The target is a STAS domain protein from Planctomycetota.

Target sequence: MVTTTTQGAVAVLAVDAPLNAESSDALRSAVEALPRIGRPQLVIDLSGVPLIDSAGCEALLDVRDSVCDIGGACCLAGVAPLCRDILWAAGLDEGFDVFQGTKEAVASYAR

Starting nanobody binder, numbered sequentially along the chain: QVQLQESGGGLVEAGGSLRLSCLGSGLTSSIIINGWFRQAPGKEREFVASINLIVGRINYADSVKGRFTISRDNAKNTVYLQMSSLKPEDTAVYYCAGFTLSLDIVWGQGTQVTVSS

Predicted structure:
């Protein structure tokens, strides 16, 4: 399940399921549904994600690239230890700013 | 192809111990991370423990830290979950997982652990 909330100008997309082909489609749809006002500032909250497969890794890249292509930014929050290892194995560990929680991730956009 | 088979589940009294085994067969060299998950009736499958076979990092869910130990015997292609100080809340089907180089996930069939009071 993907839940969208807003904290100021920052969109927070919380995934509460394994990040696989099905939930990746939900994540992409949630990004497409965001209001197109200004440069998007996005947090993907992975604190509810117990595992990520190859489809999930691809979706994270797709979302980051689509947001950055229109001048926005995207970061990750709440990556569980196993998922950190998976992202490392996929070569994605340096491709995102990663924060311990959504509070820190949202605050990063105020700077 | 990689296949995983769990064993060692059963009925145990609270405070007791069990050791789960997960035997890998086939192209086991393709597995880079092993993990244990569990699923209680009516609940979502949840993370228990993992071992990164490349760098050796071990992770545990907060609910099992200090009670469970994950380990691997490379010669036997087997990953273990040593469970101690078992509680009724640990009752679940336990699944072994393997993450391949391509980040596909291989699951075992599961083994039942029942902790009685």

All structures and changes in binding described here are computed, not measured.

## Round 1

With leucine in place of Ile54 in CDR2, the binder is predicted to bind about as tightly. Both isomers rest against the target's Trp88, suggesting that either shape suits this aromatic surface. The starting design remains the parent.

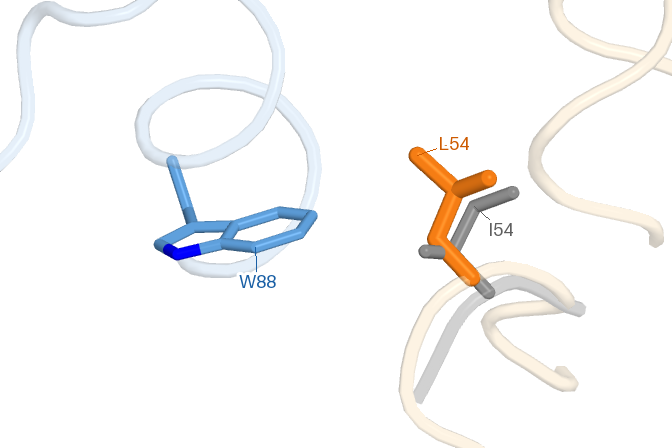
Leucine in place of Ile54 near Trp88, with the old side chain gray, the new one orange and target residues blue. The close-ups each come from a single predicted structure, whose polar contacts are dashed; the text follows the consensus of the predictions, so the two can differ.

## Round 2

Here arginine in place of Leu103 in CDR3 is examined. Predicted binding is greatly diminished. Leucine packs against the target's Ser54, Ile86 and Ala90 and forms a backbone hydrogen bond with Ser54. Arginine keeps that bond, reaches Cys57 and hydrogen-bonds to the Ala90 backbone, but loses Ile86. Its charge probably suits this largely nonpolar patch poorly, and the parent stands.

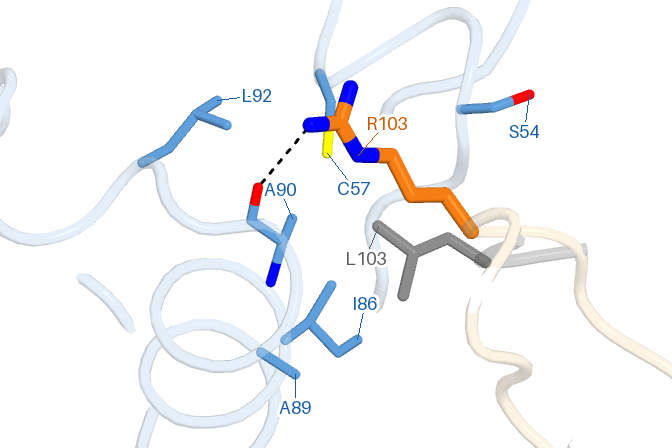
Arginine in place of Leu103, with target Ser54, Cys57, Ile86 and Ala90.

## Round 3

If the binder acquires threonine in place of Asn52 in CDR2, the complex is expected to be much less stable. Threonine still touches the target's Asp85 but loses asparagine's hydrogen bond to it, perhaps because its hydroxyl cannot reach as far as the amide. Asn52 stays.

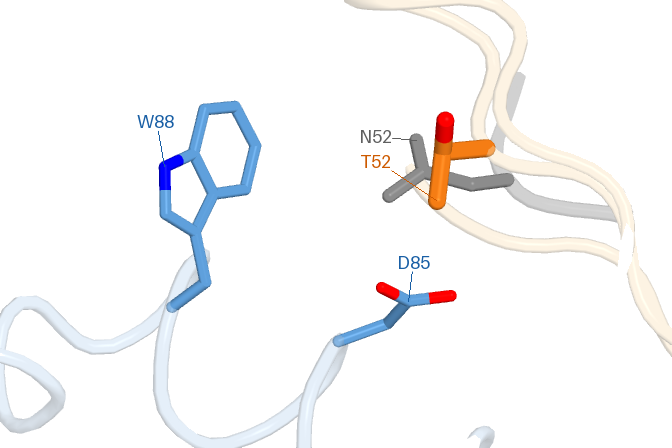
Threonine in place of Asn52, with target Asp85 and Trp88.

## Round 4

According to the model, methionine in place of each of Ser50, Asn59 and Leu103 likely weakens binding severely. No reliable binding arrangement emerges. Removing the amide of Asn59, which hydrogen-bonds to the target's Asp85 in the parent, may contribute, but the effects cannot be separated. None is retained.

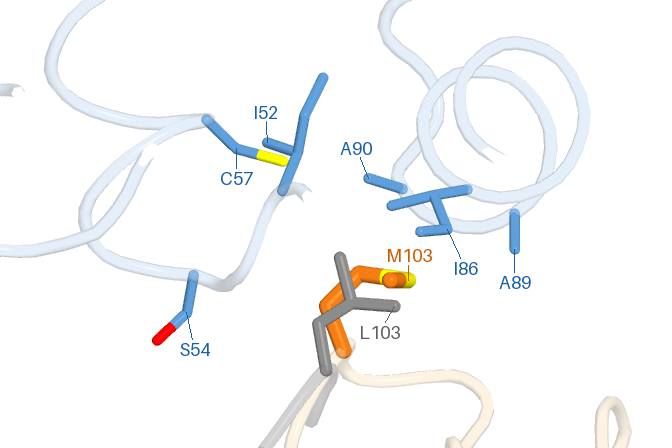
Methionine in place of Leu103, with target Ser54, Ile86, Ala89 and Ala90.

## Round 5

With alanine in place of Ser50 in CDR2, predicted affinity decreases relative to the parent. Both residues only graze the target's Leu82. Elsewhere, the binder's Ile33 loses contact with target Ile86, and its Phe99 with Leu82, so the cost may be indirect. Serine is kept.

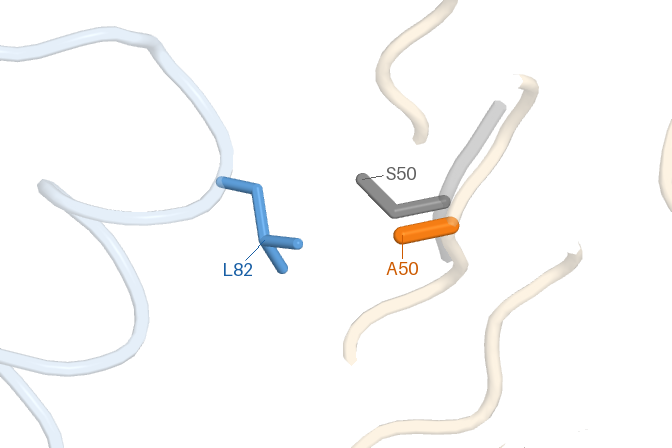
Alanine in place of Ser50, beside target Leu82.

## Round 6

With arginine in place of Ile105 in CDR3, the modelled binder holds the target far less tightly. Isoleucine lies against the target's loop residues Leu51 and Asp53, whereas the variant cannot be placed with confidence. Nonpolar cover for Leu51 seems to matter more than a possible charge pair with Asp53. The parent is unchanged.

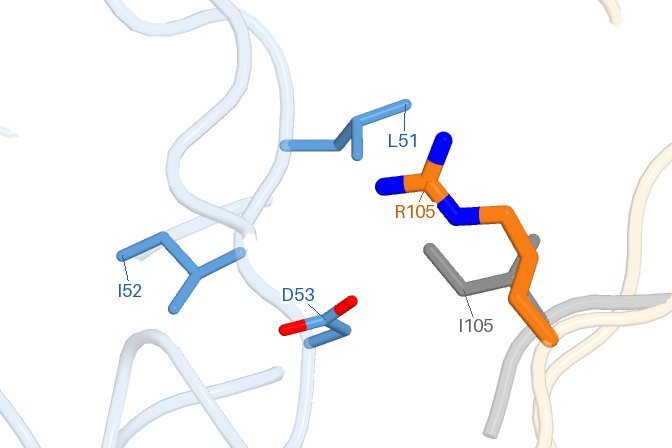
Arginine in place of Ile105, overlaid on the parent's pose, with target Leu51, Ile52 and Asp53.

## Round 7

This round examines lysine in place of Phe99 in CDR3. Computed binding is sharply reduced, and the binder's position becomes uncertain. The parent's ring sits against the target's Leu82 and Ile86, where burying a charge would probably be costly. Lysine is discarded.

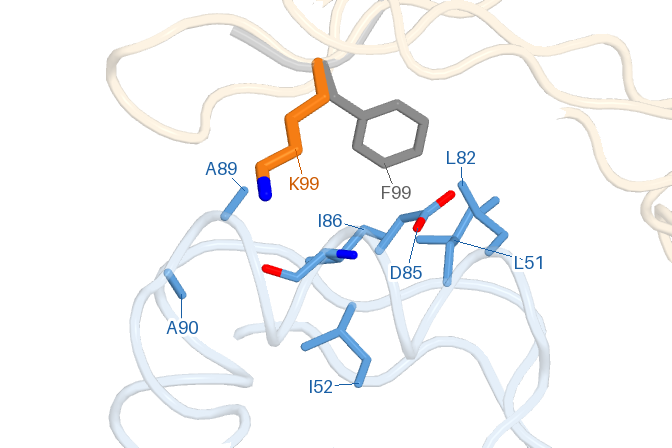
Lysine in place of Phe99, overlaid on the parent's pose, with target Leu82, Asp85 and Ile86.

## Round 8

Given tryptophan in place of Ser50, histidine in place of Phe99 and asparagine in place of Asp104, the complex is predicted to be far less stable. The model settles on no dependable arrangement. Histidine's polarity may disfavor the target's Leu82 and Ile86, or tryptophan may be too bulky, but neither is tested alone. All are dropped.

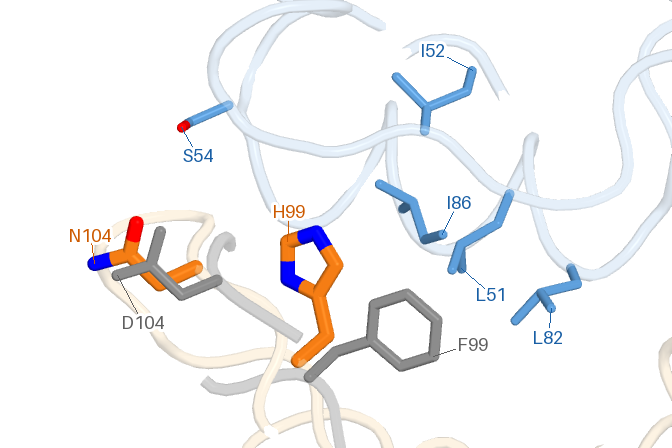
Histidine in place of Phe99 and asparagine in place of Asp104, with target Ser54, Leu82 and Ile86.

## Round 9

The model indicates that phenylalanine in place of Ile105 likely enhances binding. The ring keeps contact with the target's Leu51 and exchanges Asp53 for Ile86, although the binder's Phe99 no longer packs against Leu82. Bridging the hydrophobic Leu51 and Ile86 plausibly explains the gain. This variant becomes the parent.

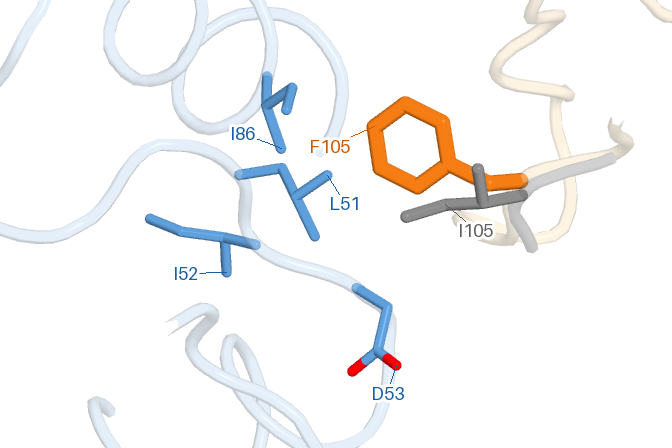
Phenylalanine in place of Ile105, with target Leu51, Asp53 and Ile86.

## Round 10

Following valine in place of Thr28, leucine in place of Phe99 and arginine in place of Leu101, predicted affinity increases. Leu99 preserves the nonpolar contact with the target's Ile86, and the binder's Phe105 now also meets Asp53. Binder positions 28 and 101 make no sustained contact before or after. The contacts do not reveal which mutation helps, and all are carried forward.

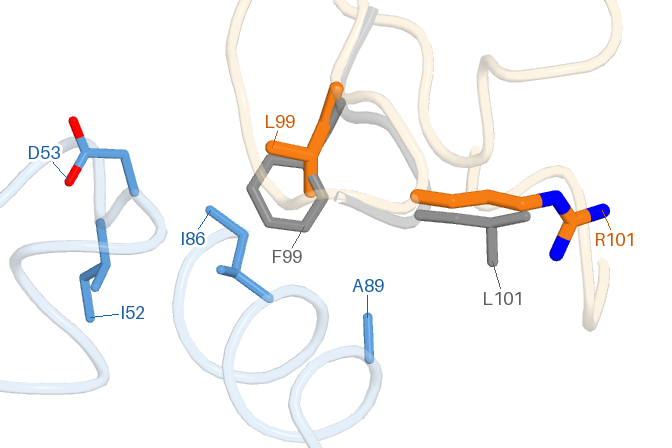
Leucine in place of Phe99 and arginine in place of Leu101, with target Asp53, Ile86 and Ala89.

## Round 11

With arginine in place of Ser102, glutamate in place of Asp104 and isoleucine in place of Phe105, the binder is expected to bind less tightly. Arg102 merely brushes the target's Ser54, as serine does, while Glu104 loses aspartate's faint contact there. Ile105 keeps Leu51 and Asp53 but gives up Ile86. That loss would fit round 9, though it is not isolated here. The parent is retained.

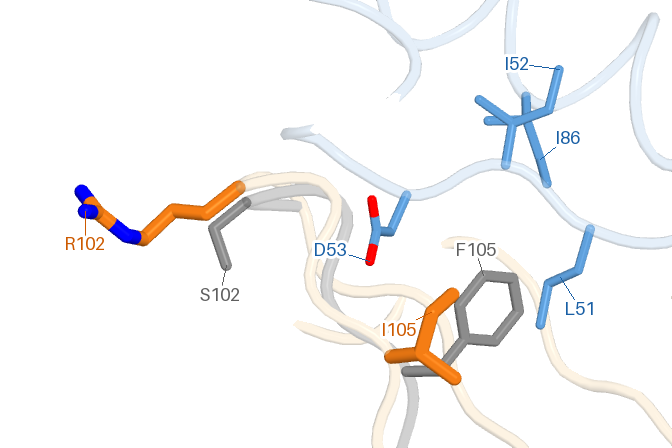
Isoleucine in place of Phe105 and arginine in place of Ser102, with target Leu51, Asp53 and Ile86.

## Round 12

Here the mutation is alanine in place of Leu103. Modelled binding is greatly diminished. The backbone hydrogen bond and packing with the target's Ser54 persist, but the methyl group falls short of Ala90. Together with round 2, this suggests that the position needs nonpolar bulk as well as its backbone bond. Leucine stays.

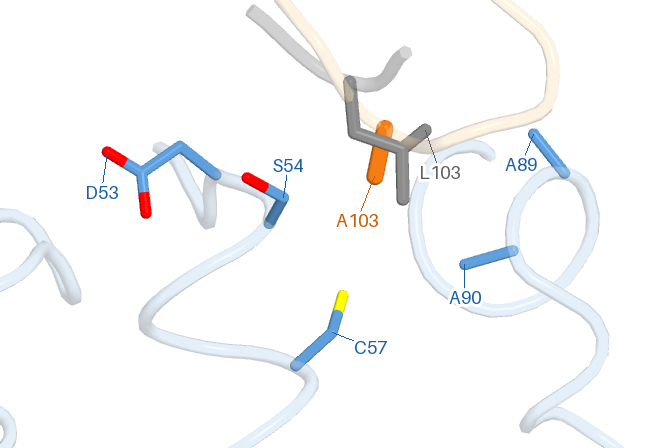
Alanine in place of Leu103, with target Ser54, Ala89 and Ala90.

## Round 13

If the binder acquires glutamine in place of Asn52, lysine in place of Arg57 and arginine in place of Phe105, the computed complex is much less stable. Its geometry is unresolved. Arginine at 105 is already unfavorable alone and may suffice to explain this, although changing Arg57 could also disturb its salt bridge with the target's Asp85. The parent stands.

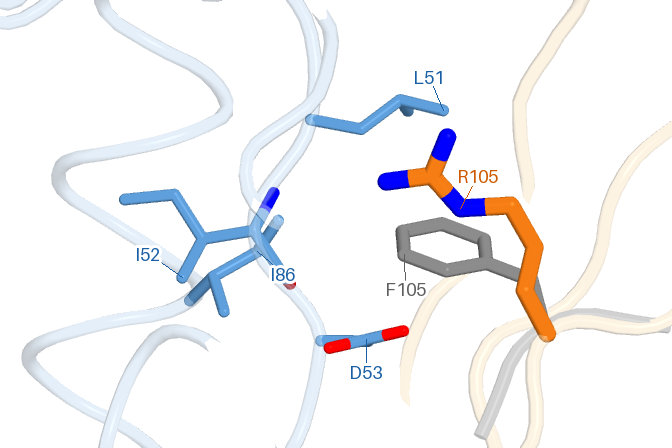
Arginine in place of Phe105, overlaid on the parent's pose, with target Leu51, Asp53 and Ile86.

## Round 14

According to the model, threonine in place of Ser50 likely diminishes binding substantially. Yet threonine packs against the target's Leu82, which serine only skims, and the binder's Leu103 gains contact with target Ala89. These contacts do not explain the decline. Threonine is not adopted.

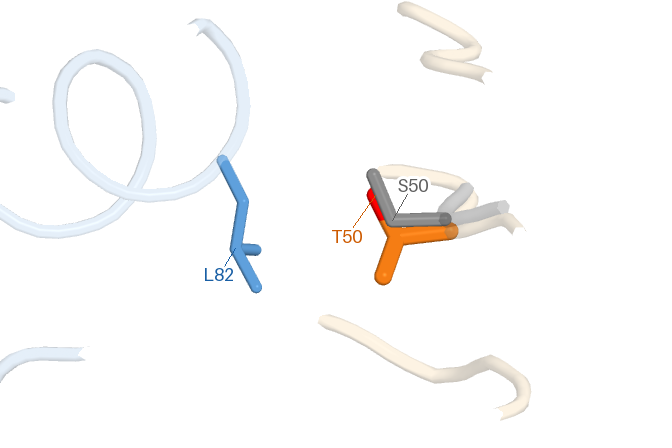
Threonine in place of Ser50, beside target Leu82.

## Round 15

Following phenylalanine in place of Ser50 and isoleucine in place of both Leu103 and Phe105, predicted affinity rises above the parent's. Phe50 spreads over the target's Pro81, Leu82 and Asp85. Ile103 keeps the backbone bond to Ser54 and the packing against Ser54 and Ala90, adding Asp53 and Ala89, while Ile105 retains only Leu51. The binder's Asn52 takes over from Asn59 in hydrogen-bonding to Asp85. Broader packing at 50 and 103 may outweigh the losses at 105, but no mutation can be credited alone. This variant is the new parent.

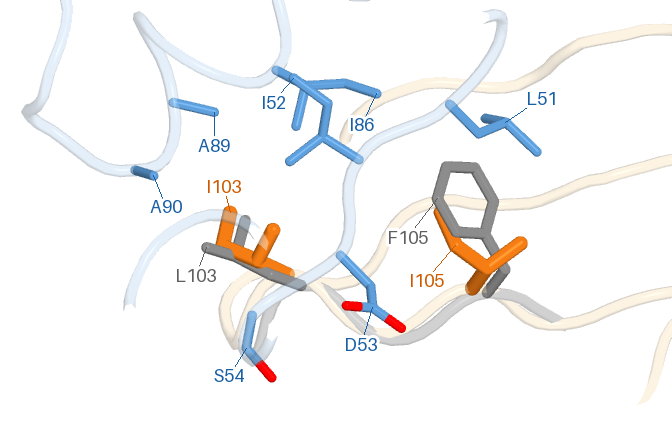
Isoleucine in place of both Leu103 and Phe105, with target Leu51, Asp53, Ser54, Ala89 and Ala90.

## Round 16

With phenylalanine in place of Ile33 in CDR1, the binder is predicted to bind less tightly. The ring keeps isoleucine's contact with the target's Asp85 and adds Ile86 and Ala89, but the binder's Phe50 loses Pro81 and Asp85. The two rings may compete for space along this helix. Isoleucine is kept.

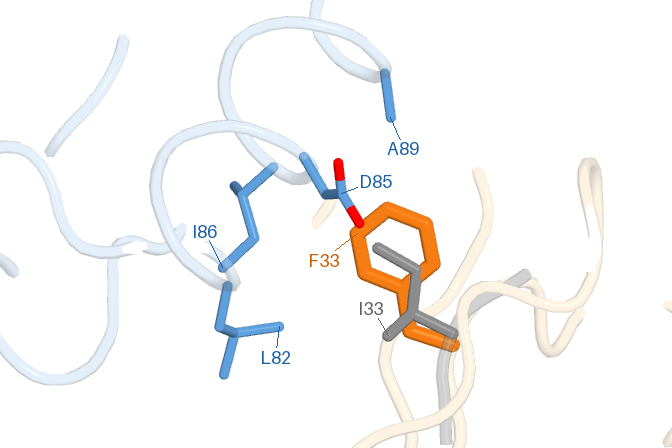
Phenylalanine in place of Ile33, with target Leu82, Asp85, Ile86 and Ala89.

## Final design and target preferences

The best design comes from round 15. It differs from the start by Val28, Phe50, Leu99, Arg101 and Ile103, and is predicted to bind far more tightly, through a confidently modelled interface.

Final sequence: QVQLQESGGGLVEAGGSLRLSCLGSGLVSSIIINGWFRQAPGKEREFVAFINLIVGRINYADSVKGRFTISRDNAKNTVYLQMSSLKPEDTAVYYCAGLTRSIDIVWGQGTQVTVSS

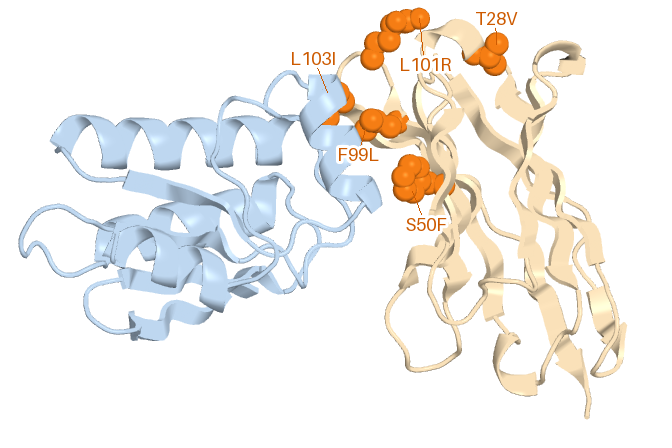
The final complex, with the target pale blue, the binder pale orange and side chains that differ from the start as orange spheres.

The predictions favor broad nonpolar cover of the target's Leu51, Pro81, Leu82, Ile86, Ala89 and Ala90. On the binder, this means leucine or isoleucine at 103, with its backbone bonded to target Ser54, leucine or phenylalanine at 99, and isoleucine or phenylalanine at 105. Phe50 appears useful, though it is tested only in combination. The framework residues Phe37, Phe47 and Trp107, never varied, complete the cover of target Leu51 and Leu82, while Ile54 (or leucine) and Val55 meet target Trp88.

The polar anchor is the target's Asp85, for which the predictions favor keeping the hydrogen bond from binder Asn52; the salt bridge from Arg57 also persists in the final design. They disfavor positive charge at binder positions 99, 103 and 105, alanine at 103, alanine or threonine at 50, threonine at 52, and phenylalanine at 33 alongside Phe50.